# Fitting a minibinder to the helices of a PTS IIA subunit

This site posed a mixed chemical problem: exposed methionine, valine and leucine side chains lay beside asparagines and a stretch rich in glutamate. A binder had to cover the nonpolar surface while accommodating polar groups that are costly to take out of water. The target was the PTS lactose/cellobiose transporter subunit IIA from Paenibacillus, and the binder was an 81-residue helical miniprotein that faced it with helices 1 and 3.

Target sequence: MRENELEENELEENELVAVAMEIILHAGNARKLIDEAFQYAKSGDFTTPKIKMEEANAEIVEAHRAQTKLIQEEARGITHEPSLLFNHAQDTLMIVSSEMQTTKRLIEVLESLM

Starting binder: SRREANRLMRRLFKAALRLFLQFLAAQAAGDREAMERIVRRFERVAEQARRLHEAYPTPRTKEDYEIIQLFGKAIDQMLSQ

A model of the two together, with the target as the first chain:
């Protein structure tokens, strides 16, 4: 195998790792916004949480766009270490998406009790 | 040389990826001591990568260093929780 072919495979691997990191970072941003929204709601502020939850949703949308890229690239075969990262990225996105929906319901309940 | 720099950066990238995966495992286990030890090692690898990219700014060293920076950003997010 020529040196250029090895470097080209490494470029494809890097691209997949970068996409997985996009998912992780966007999901992390959303999680932070979701937690902030809930803290404001607990203190009786129901205007700020709406803004924070909209921003969190935008982060989740970007993470889903990156997930689509990751699914398409994963079909080409990937080394063990990147596969663990990709699994973590996808799990994180699913978990944070569920946290967003649950937190929305909790904030709605809190607001209805006031 | 640029070729040697590219090969060294690839080794730093793989070390950084392994350290990031180890950090994720330590965080899941709640092992604060392991997390701190891993961060110190990661910071040394990231600094080496930064210096190497500055000395030999090839497309390869730039791309690998940028991804190492993404690992660092994710670690910072998780620690700031």
């Amino acid at each position: 195998m020529r040196e250029n072919e090895l470097e080209e495979n490494e470029l494809e691997e890097n691209e997949l790792v970068a996409v997985a990191m996009e998912i992780i970072l966007h999901a992390g941003n959303a999680r932070k916004l979701i937690d902030e929204a809930f803290q404001y709601a607990k203190s009786g502020d129901f205007t700020t949480p709406k803004i924070k939850m909209e921003e969190a949703n935008a982060e989740i949308v970007e993470a889903h766009r990156a997930q689509t890229k990751l699914i398409q690239e994963e079909a080409r075969g990937i080394t063990h270490e990147p596969s663990l990262l990709f699994n973590h990225a996808q799990d994180t996105l699913m978990i944070v998406s569920s946290e967003m929906q649950t937190t929305k319901r909790l904030i709605e309940v809190l607001e209805s009790l006031m | 040389s640029r070729r040697e720099a590219n090969r060294l950066m690839r080794r730093l990238f793989k070390a950084a990826l392994r350290l990031f995966l180890q950090f994720l495992a330590a965080q899941a286990a709640g092992d604060r001591e392991a997390m701190e030890r891993i961060v110190r090692r990661f910071e040394r690898v990231a600094e080496q990568a930064r210096r190497l990219h500055e000395a030999y700014p090839t497309p390869r060293t730039k791309e690998d260093y940028e991804i190492i920076q993404l690992f660092g950003k994710a670690i910072d997010q998780m620690l700031s929780q």

All structures and outcomes described here came from model predictions, and none from experiment. Each mutant was made from, and compared with, the parent sequence, meaning the best binder up to that point. Mutations always refer to the binder.

## The nonpolar patch and its acidic border

The first mutant, p.Leu24Trp + p.Ala74Val, enlarged two side chains. Binder Leu24 had rested against target His88, while Ala74 had only grazed target Met21, Ile24 and Leu25. Predicted affinity fell sharply, and the binder could no longer be placed reliably. Crowding was a plausible cause, though either mutation could have produced it.

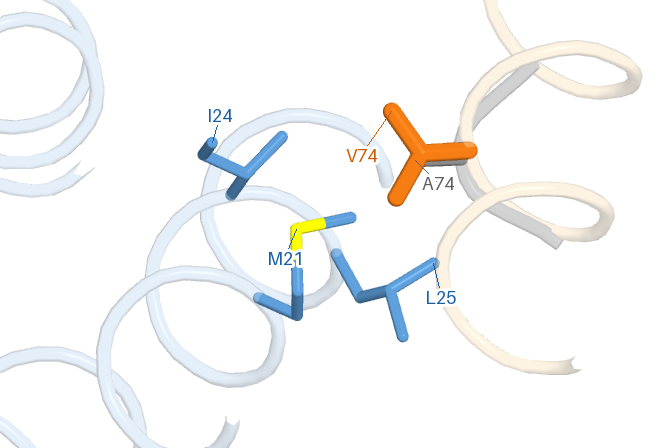
The p.Ala74Val mutation, with the old side chain in gray, the new one in orange, and target Met21, Ile24 and Leu25 in blue. Throughout, dashed lines are the polar contacts of just the one model drawn; the text goes by what most predictions agree on, which may be fewer bonds.

In p.Arg10Gln + p.Glu63Tyr, two charged residues became neutral. Binder Arg10 had formed a salt bridge with target Glu10 and a hydrogen bond to target Asn14, which binder Glu63 also touched. The pair was predicted to strengthen binding and entered the parent sequence. Gln10 still lay against target Glu10, and Tyr63 brushed target Leu11, Asn14, Glu15 and Ala18. Removing a carboxylate near an acidic surface may have outweighed the lost salt bridge.

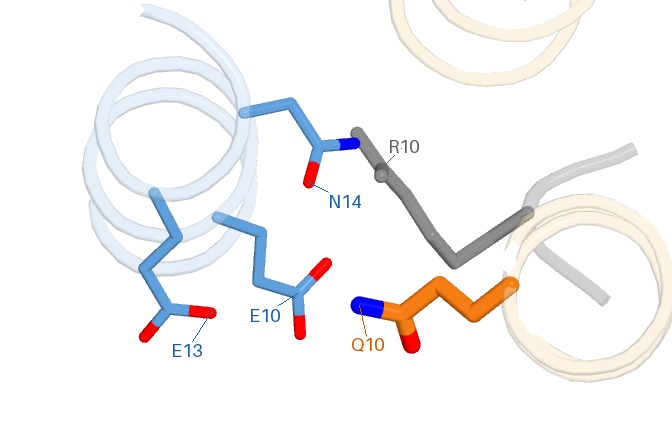
The p.Arg10Gln mutation beside target Glu10, Glu13 and Asn14.

Next, p.Lys14Glu + p.Phe20Tyr altered a lysine with no lasting target contact and a ring that sat on target Met21 and Leu85. Predicted binding was improved, so both mutations were carried forward. Tyr20 kept the ring's contacts, and binder Leu17, Arg18 and Leu21 gained packing against target Glu81. Helix 1 may have settled more snugly, although Glu14 brought a like charge near target Glu10, which by itself would not explain a gain.

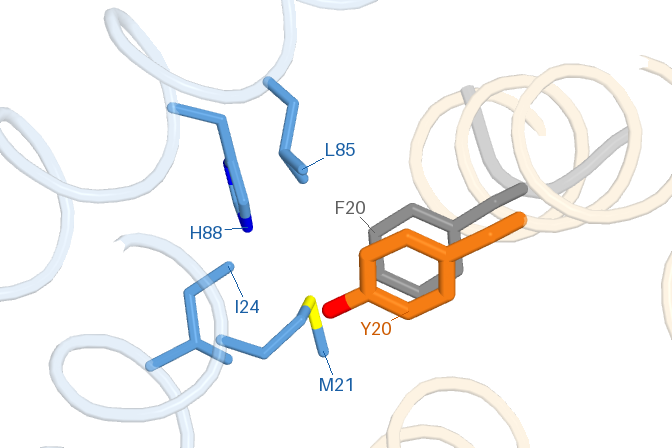
The p.Phe20Tyr mutation among target Met21, Ile24, Leu85 and His88.

The mutant p.Leu17His + p.Lys73Met replaced a leucine that contacted target Glu81, Pro82 and Leu85 and a lysine that leaned on target Leu25. It was predicted to be very harmful. No dependable bound arrangement emerged. A polar imidazole may have suited the leucine's surroundings poorly, but its effect could not be separated from that of losing the lysine.

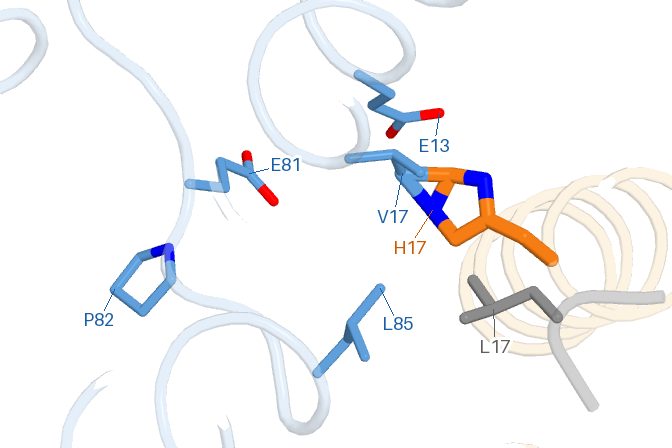
The p.Leu17His mutation with target Val17, Glu81, Pro82 and Leu85.

With p.Gln10His + p.Ala74Trp, rings entered both interface helices. In the parent sequence, Gln10 touched target Glu10 and hydrogen-bonded to target Asn14, while Ala74 skimmed target Met21, Ile24 and Leu25. Predicted binding was greatly reduced, and the binder's placement became uncertain. Tryptophan probably needed more room than position 74 offered, as valine may have earlier.

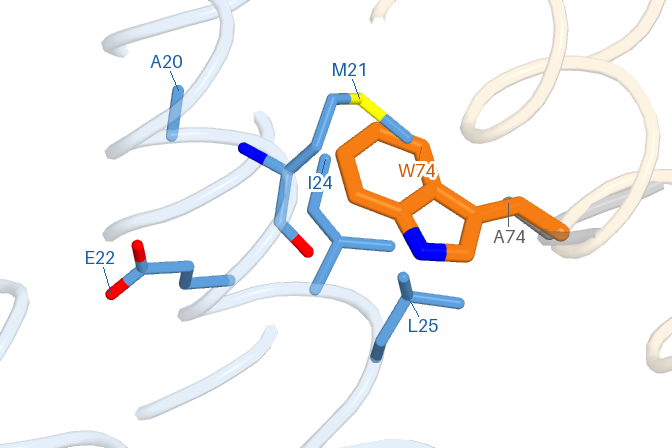
The p.Ala74Trp mutation, overlaid on the parent's pose, near target Met21, Ile24 and Leu25.

The pair p.Leu17Ile + p.Phe71Pro changed the leucine beside target Glu81, Pro82 and Leu85 and the ring covering target Val17 and Met21. Predicted affinity fell steeply. Ile17 contacted target Val17 instead, Pro71 reached only target Met21, and binder Arg18 and Leu21 lost their hold on target Glu81. Proline lacks a backbone amide hydrogen and may have distorted helix 3. New contacts from binder Tyr20 to target Ile24 and His88 did not compensate.

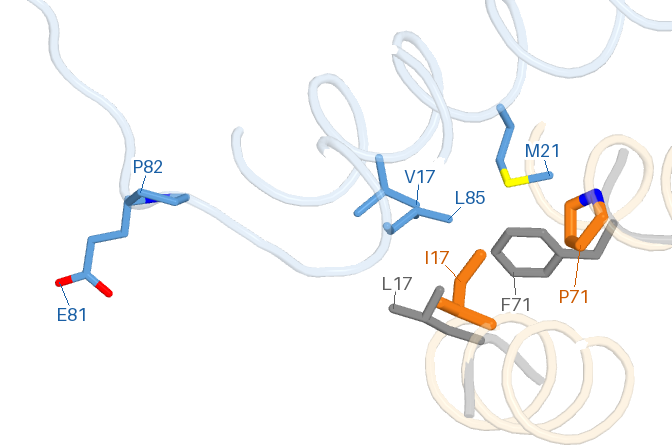
The p.Leu17Ile + p.Phe71Pro mutations with target Val17, Met21, Glu81, Pro82 and Leu85.

In p.Tyr63Asp + p.Ala74Ser, the outgoing tyrosine had packed against target Leu11 and Glu15, and the alanine had lightly met target Met21, Ile24 and Leu25. These mutations were predicted to weaken binding severely, leaving no trustworthy model of the complex. Aspartate restored a negative charge near target Glu15, and serine offered a hydroxyl to nonpolar neighbors. Either could have been costly.

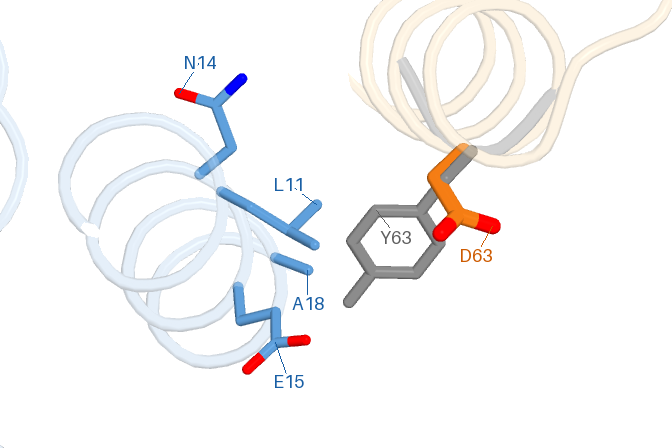
The p.Tyr63Asp mutation, overlaid on the parent's pose, with target Leu11, Asn14, Glu15 and Ala18.

The mutant p.Val39Thr + p.Phe71Met combined a helix 2 position without stable target contact and the ring over target Val17 and Met21. Predicted binding was reduced. Thr39 stayed out of contact, while Met71 kept target Met21 but lost Val17. Proline had lost the same contact, suggesting that the broad phenyl ring was useful for spanning both residues.

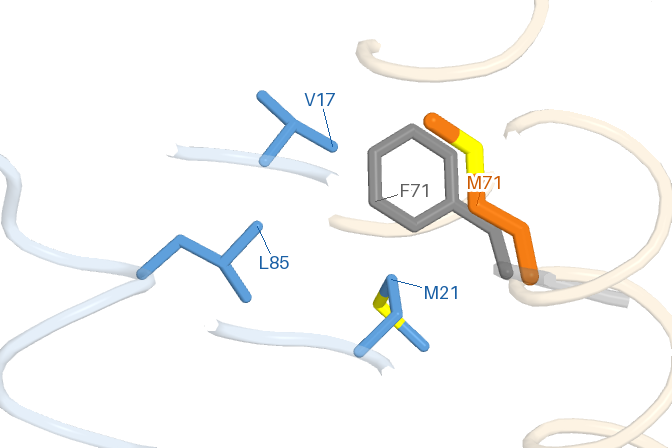
The p.Phe71Met mutation beside target Val17, Met21 and Leu85.

Two side chains shrank in p.Leu21Ala + p.Ala74Gly. Binder Leu21 had nestled against target Glu81, Leu84 and Leu85, whereas Ala74 made only glancing contacts around target Met21. The pair was predicted to be harmful. Ala21 no longer reached the target, and binder Leu17 lost target Leu85, although binder Gln77 gained contacts with target Leu25. Lost nonpolar packing and glycine's low helix propensity were both plausible causes.

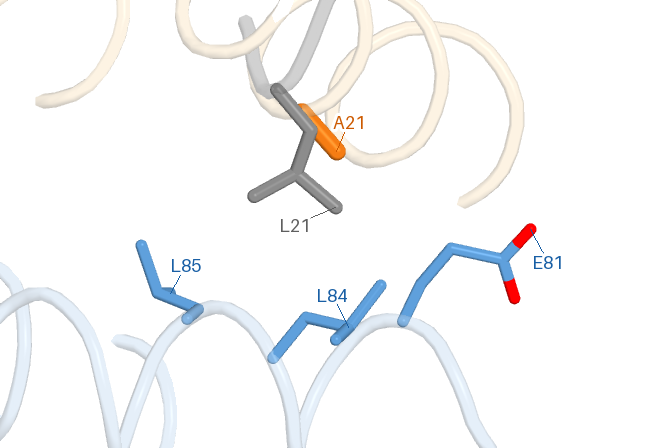
The p.Leu21Ala mutation facing target Glu81, Leu84 and Leu85.

## The salt bridges and the surroundings of target Asn14

The mutant p.Arg18Gln + p.Arg60Ile replaced arginines that formed salt bridges with target Glu81 and Glu10, respectively. Predicted affinity fell a long way, and no binding orientation could be assigned with confidence. These charge pairs lay on different parts of the site and may together have helped to orient the binder.

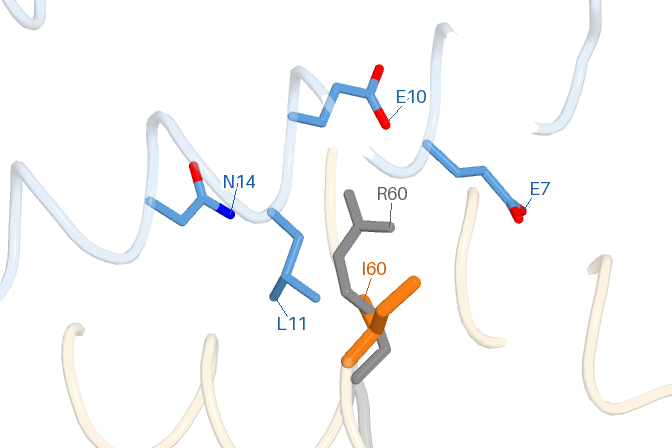
The p.Arg60Ile mutation, overlaid on the parent's pose, near target Glu7, Glu10, Leu11 and Asn14.

In p.Glu4Ala + p.Asp64Asn, two acids were removed. Binder Glu4 had no persistent target partner, and Asp64 hydrogen-bonded to target Asn14. Predicted affinity rose, and this mutant became the parent sequence. Ala4 remained out of contact, Asn64 preserved the hydrogen bond, and binder Arg60 moved its salt bridge from target Glu10 to Glu7. Less negative charge probably eased repulsion from the acidic target, though neither mutation was tested alone.

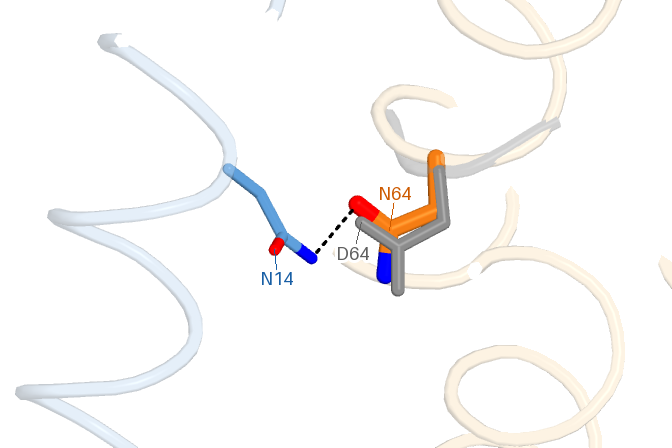
The p.Asp64Asn mutation beside target Asn14.

The pair p.Arg3Lys + p.Phe13Tyr altered an arginine salt-bridged to target Glu3 and Glu7 and a ring lying on target Asn14 and Val17. It was predicted to weaken binding. Lys3 scarcely reached the glutamates, while Tyr13 kept the ring's packing and added a hydrogen bond to target Asn14. That bond may not have repaid the lost salt bridges or the cost of taking a hydroxyl out of water.

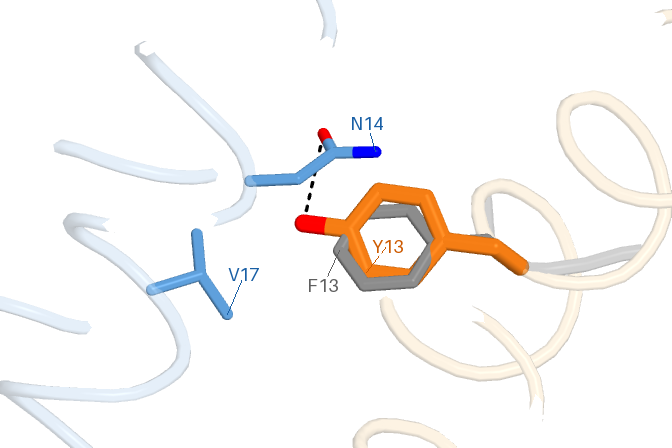
The p.Phe13Tyr mutation against target Asn14 and Val17.

## Packing around target His88, Val17 and Leu25

With p.Glu14Ile + p.Leu24Val, the binder exchanged its acid near target Glu10 and its leucine on target His88 for beta-branched residues. Predicted binding was reduced. Ile14 made no lasting contact, and Val24 still touched target His88. Binder Tyr20 gained contacts with target Ile24 and His88, but binder Arg60 lost its salt bridge to target Glu7. Beta-branched side chains fit helices less comfortably, which may have offset any relief from charge repulsion.

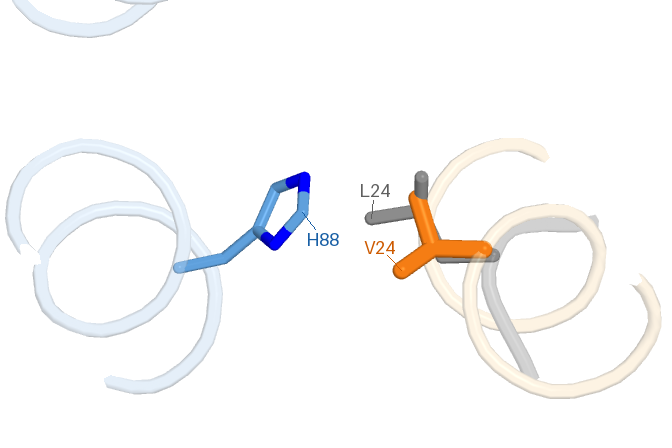
The p.Leu24Val mutation next to target His88.

The mutant p.Gln10His + p.Leu70Ile changed the glutamine that met target Glu10 and Asn14 and a leucine lying across target Met21 and Leu25. It was predicted to be strongly harmful. His10 lacked the hydrogen bond to target Asn14, whereas Ile70 retained both neighbors. The missing bond or isoleucine's different shape may have mattered, but the contacts did not fully explain so large a loss.

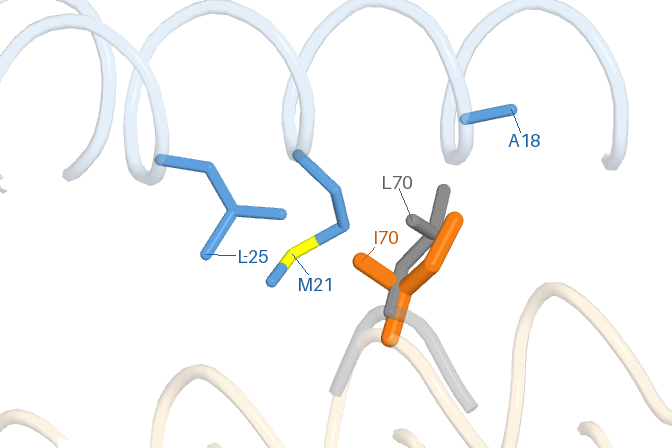
The p.Leu70Ile mutation with target Ala18, Met21 and Leu25.

In p.Phe13Tyr + p.Leu24Phe, bulk was added to the ring on target Asn14 and Val17 and to the residue on target His88. Predicted affinity fell markedly. Tyr13 again hydrogen-bonded to target Asn14 but this time lost Val17, while Phe24 stayed against target His88. The larger side chains may have shifted helix 1. In neither Tyr13 mutant did the extra hydrogen bond come with a predicted gain.

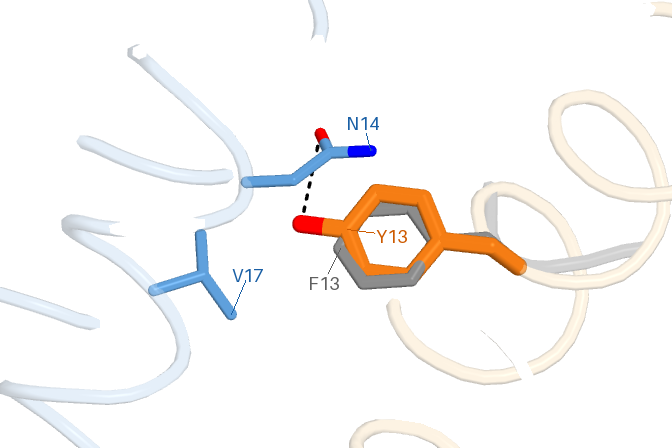
Target Asn14 and Val17 beside the p.Phe13Tyr mutation.

The pair p.Gln10Lys + p.Phe13Ser replaced two neighbors of target Asn14, the glutamine also touching target Glu10 and the phenylalanine target Val17. Predicted binding was much reduced. Lys10 kept the hydrogen bond to target Asn14, but Ser13 had no steady partner. Binder Arg18 lost its salt bridge and Leu21 lost target Leu85, while Tyr20 gained contacts with target Ile24 and His88. Removing the ring may have left a gap that reseated the helix.

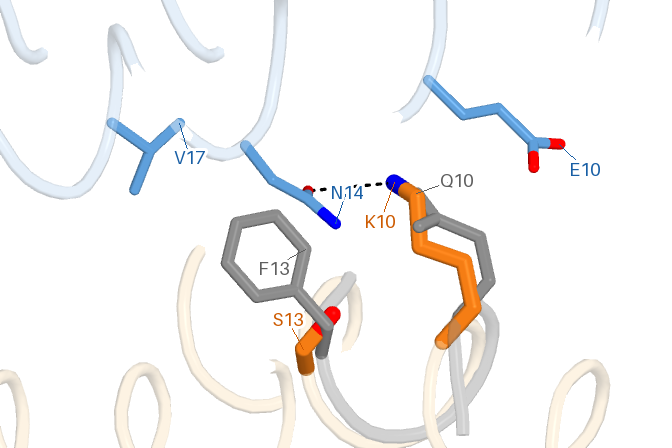
The p.Gln10Lys + p.Phe13Ser mutations with target Glu10, Asn14 and Val17.

The mutant p.Leu70Ile + p.Lys73Phe changed two residues that bore on target Leu25, with Leu70 also contacting target Met21. It was predicted to weaken binding drastically, and the bound geometry was left uncertain. Branching and a rigid ring may have fitted poorly around target Leu25, though the blame could not be divided between them.

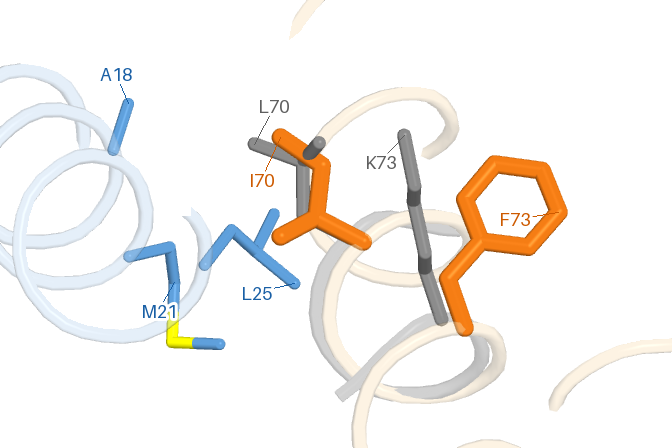
The p.Leu70Ile + p.Lys73Phe mutations, overlaid on the parent's pose, with target Ala18, Met21 and Leu25.

## The interface as a whole

The best design carried p.Glu4Ala + p.Arg10Gln + p.Lys14Glu + p.Phe20Tyr + p.Glu63Tyr + p.Asp64Asn. Its predicted binding was greatly improved over the starting binder, and its interface was modelled with confidence.

Final binder: SRRAANRLMQRLFEAALRLYLQFLAAQAAGDREAMERIVRRFERVAEQARRLHEAYPTPRTKYNYEIIQLFGKAIDQMLSQ

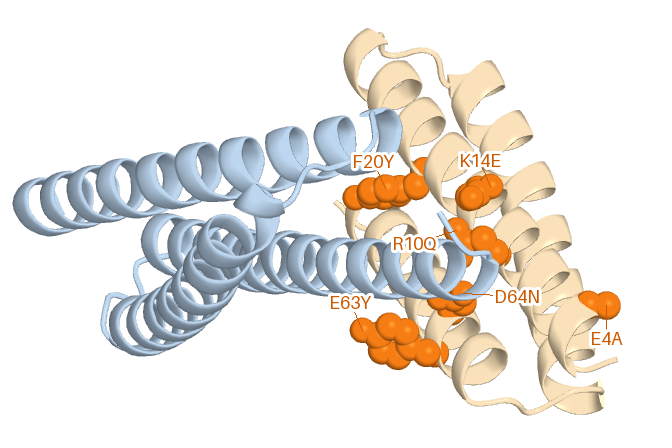
The final complex, with the target in pale blue, the binder in pale orange, and side chains that differ from the start as orange spheres.

The predictions favored a largely nonpolar center. On binder helix 1, this meant phenylalanine at 13 over target Asn14 and Val17, tyrosine at 20 on target Met21 and Leu85, and leucines at 17, 21 and 24 along the target stretch from Glu81 to His88. On helix 3, Ile67, Leu70, Phe71 and Lys73 covered the target from Asn14 to Leu25, with a small alanine at 74.

Around that center, they favored arginines at binder positions 3, 18 and 60 facing target glutamates, neutral amides at 10 and 64 hydrogen-bonding to target Asn14, and tyrosine in place of an acid at 63. Because mutations came in pairs, each single-position preference remained an inference. The changes to avoid, according to the predictions, were enlarging Ala74, shrinking the central rings, reshaping the interface leucines, putting proline in a contact helix, and giving up those salt-bridging arginines.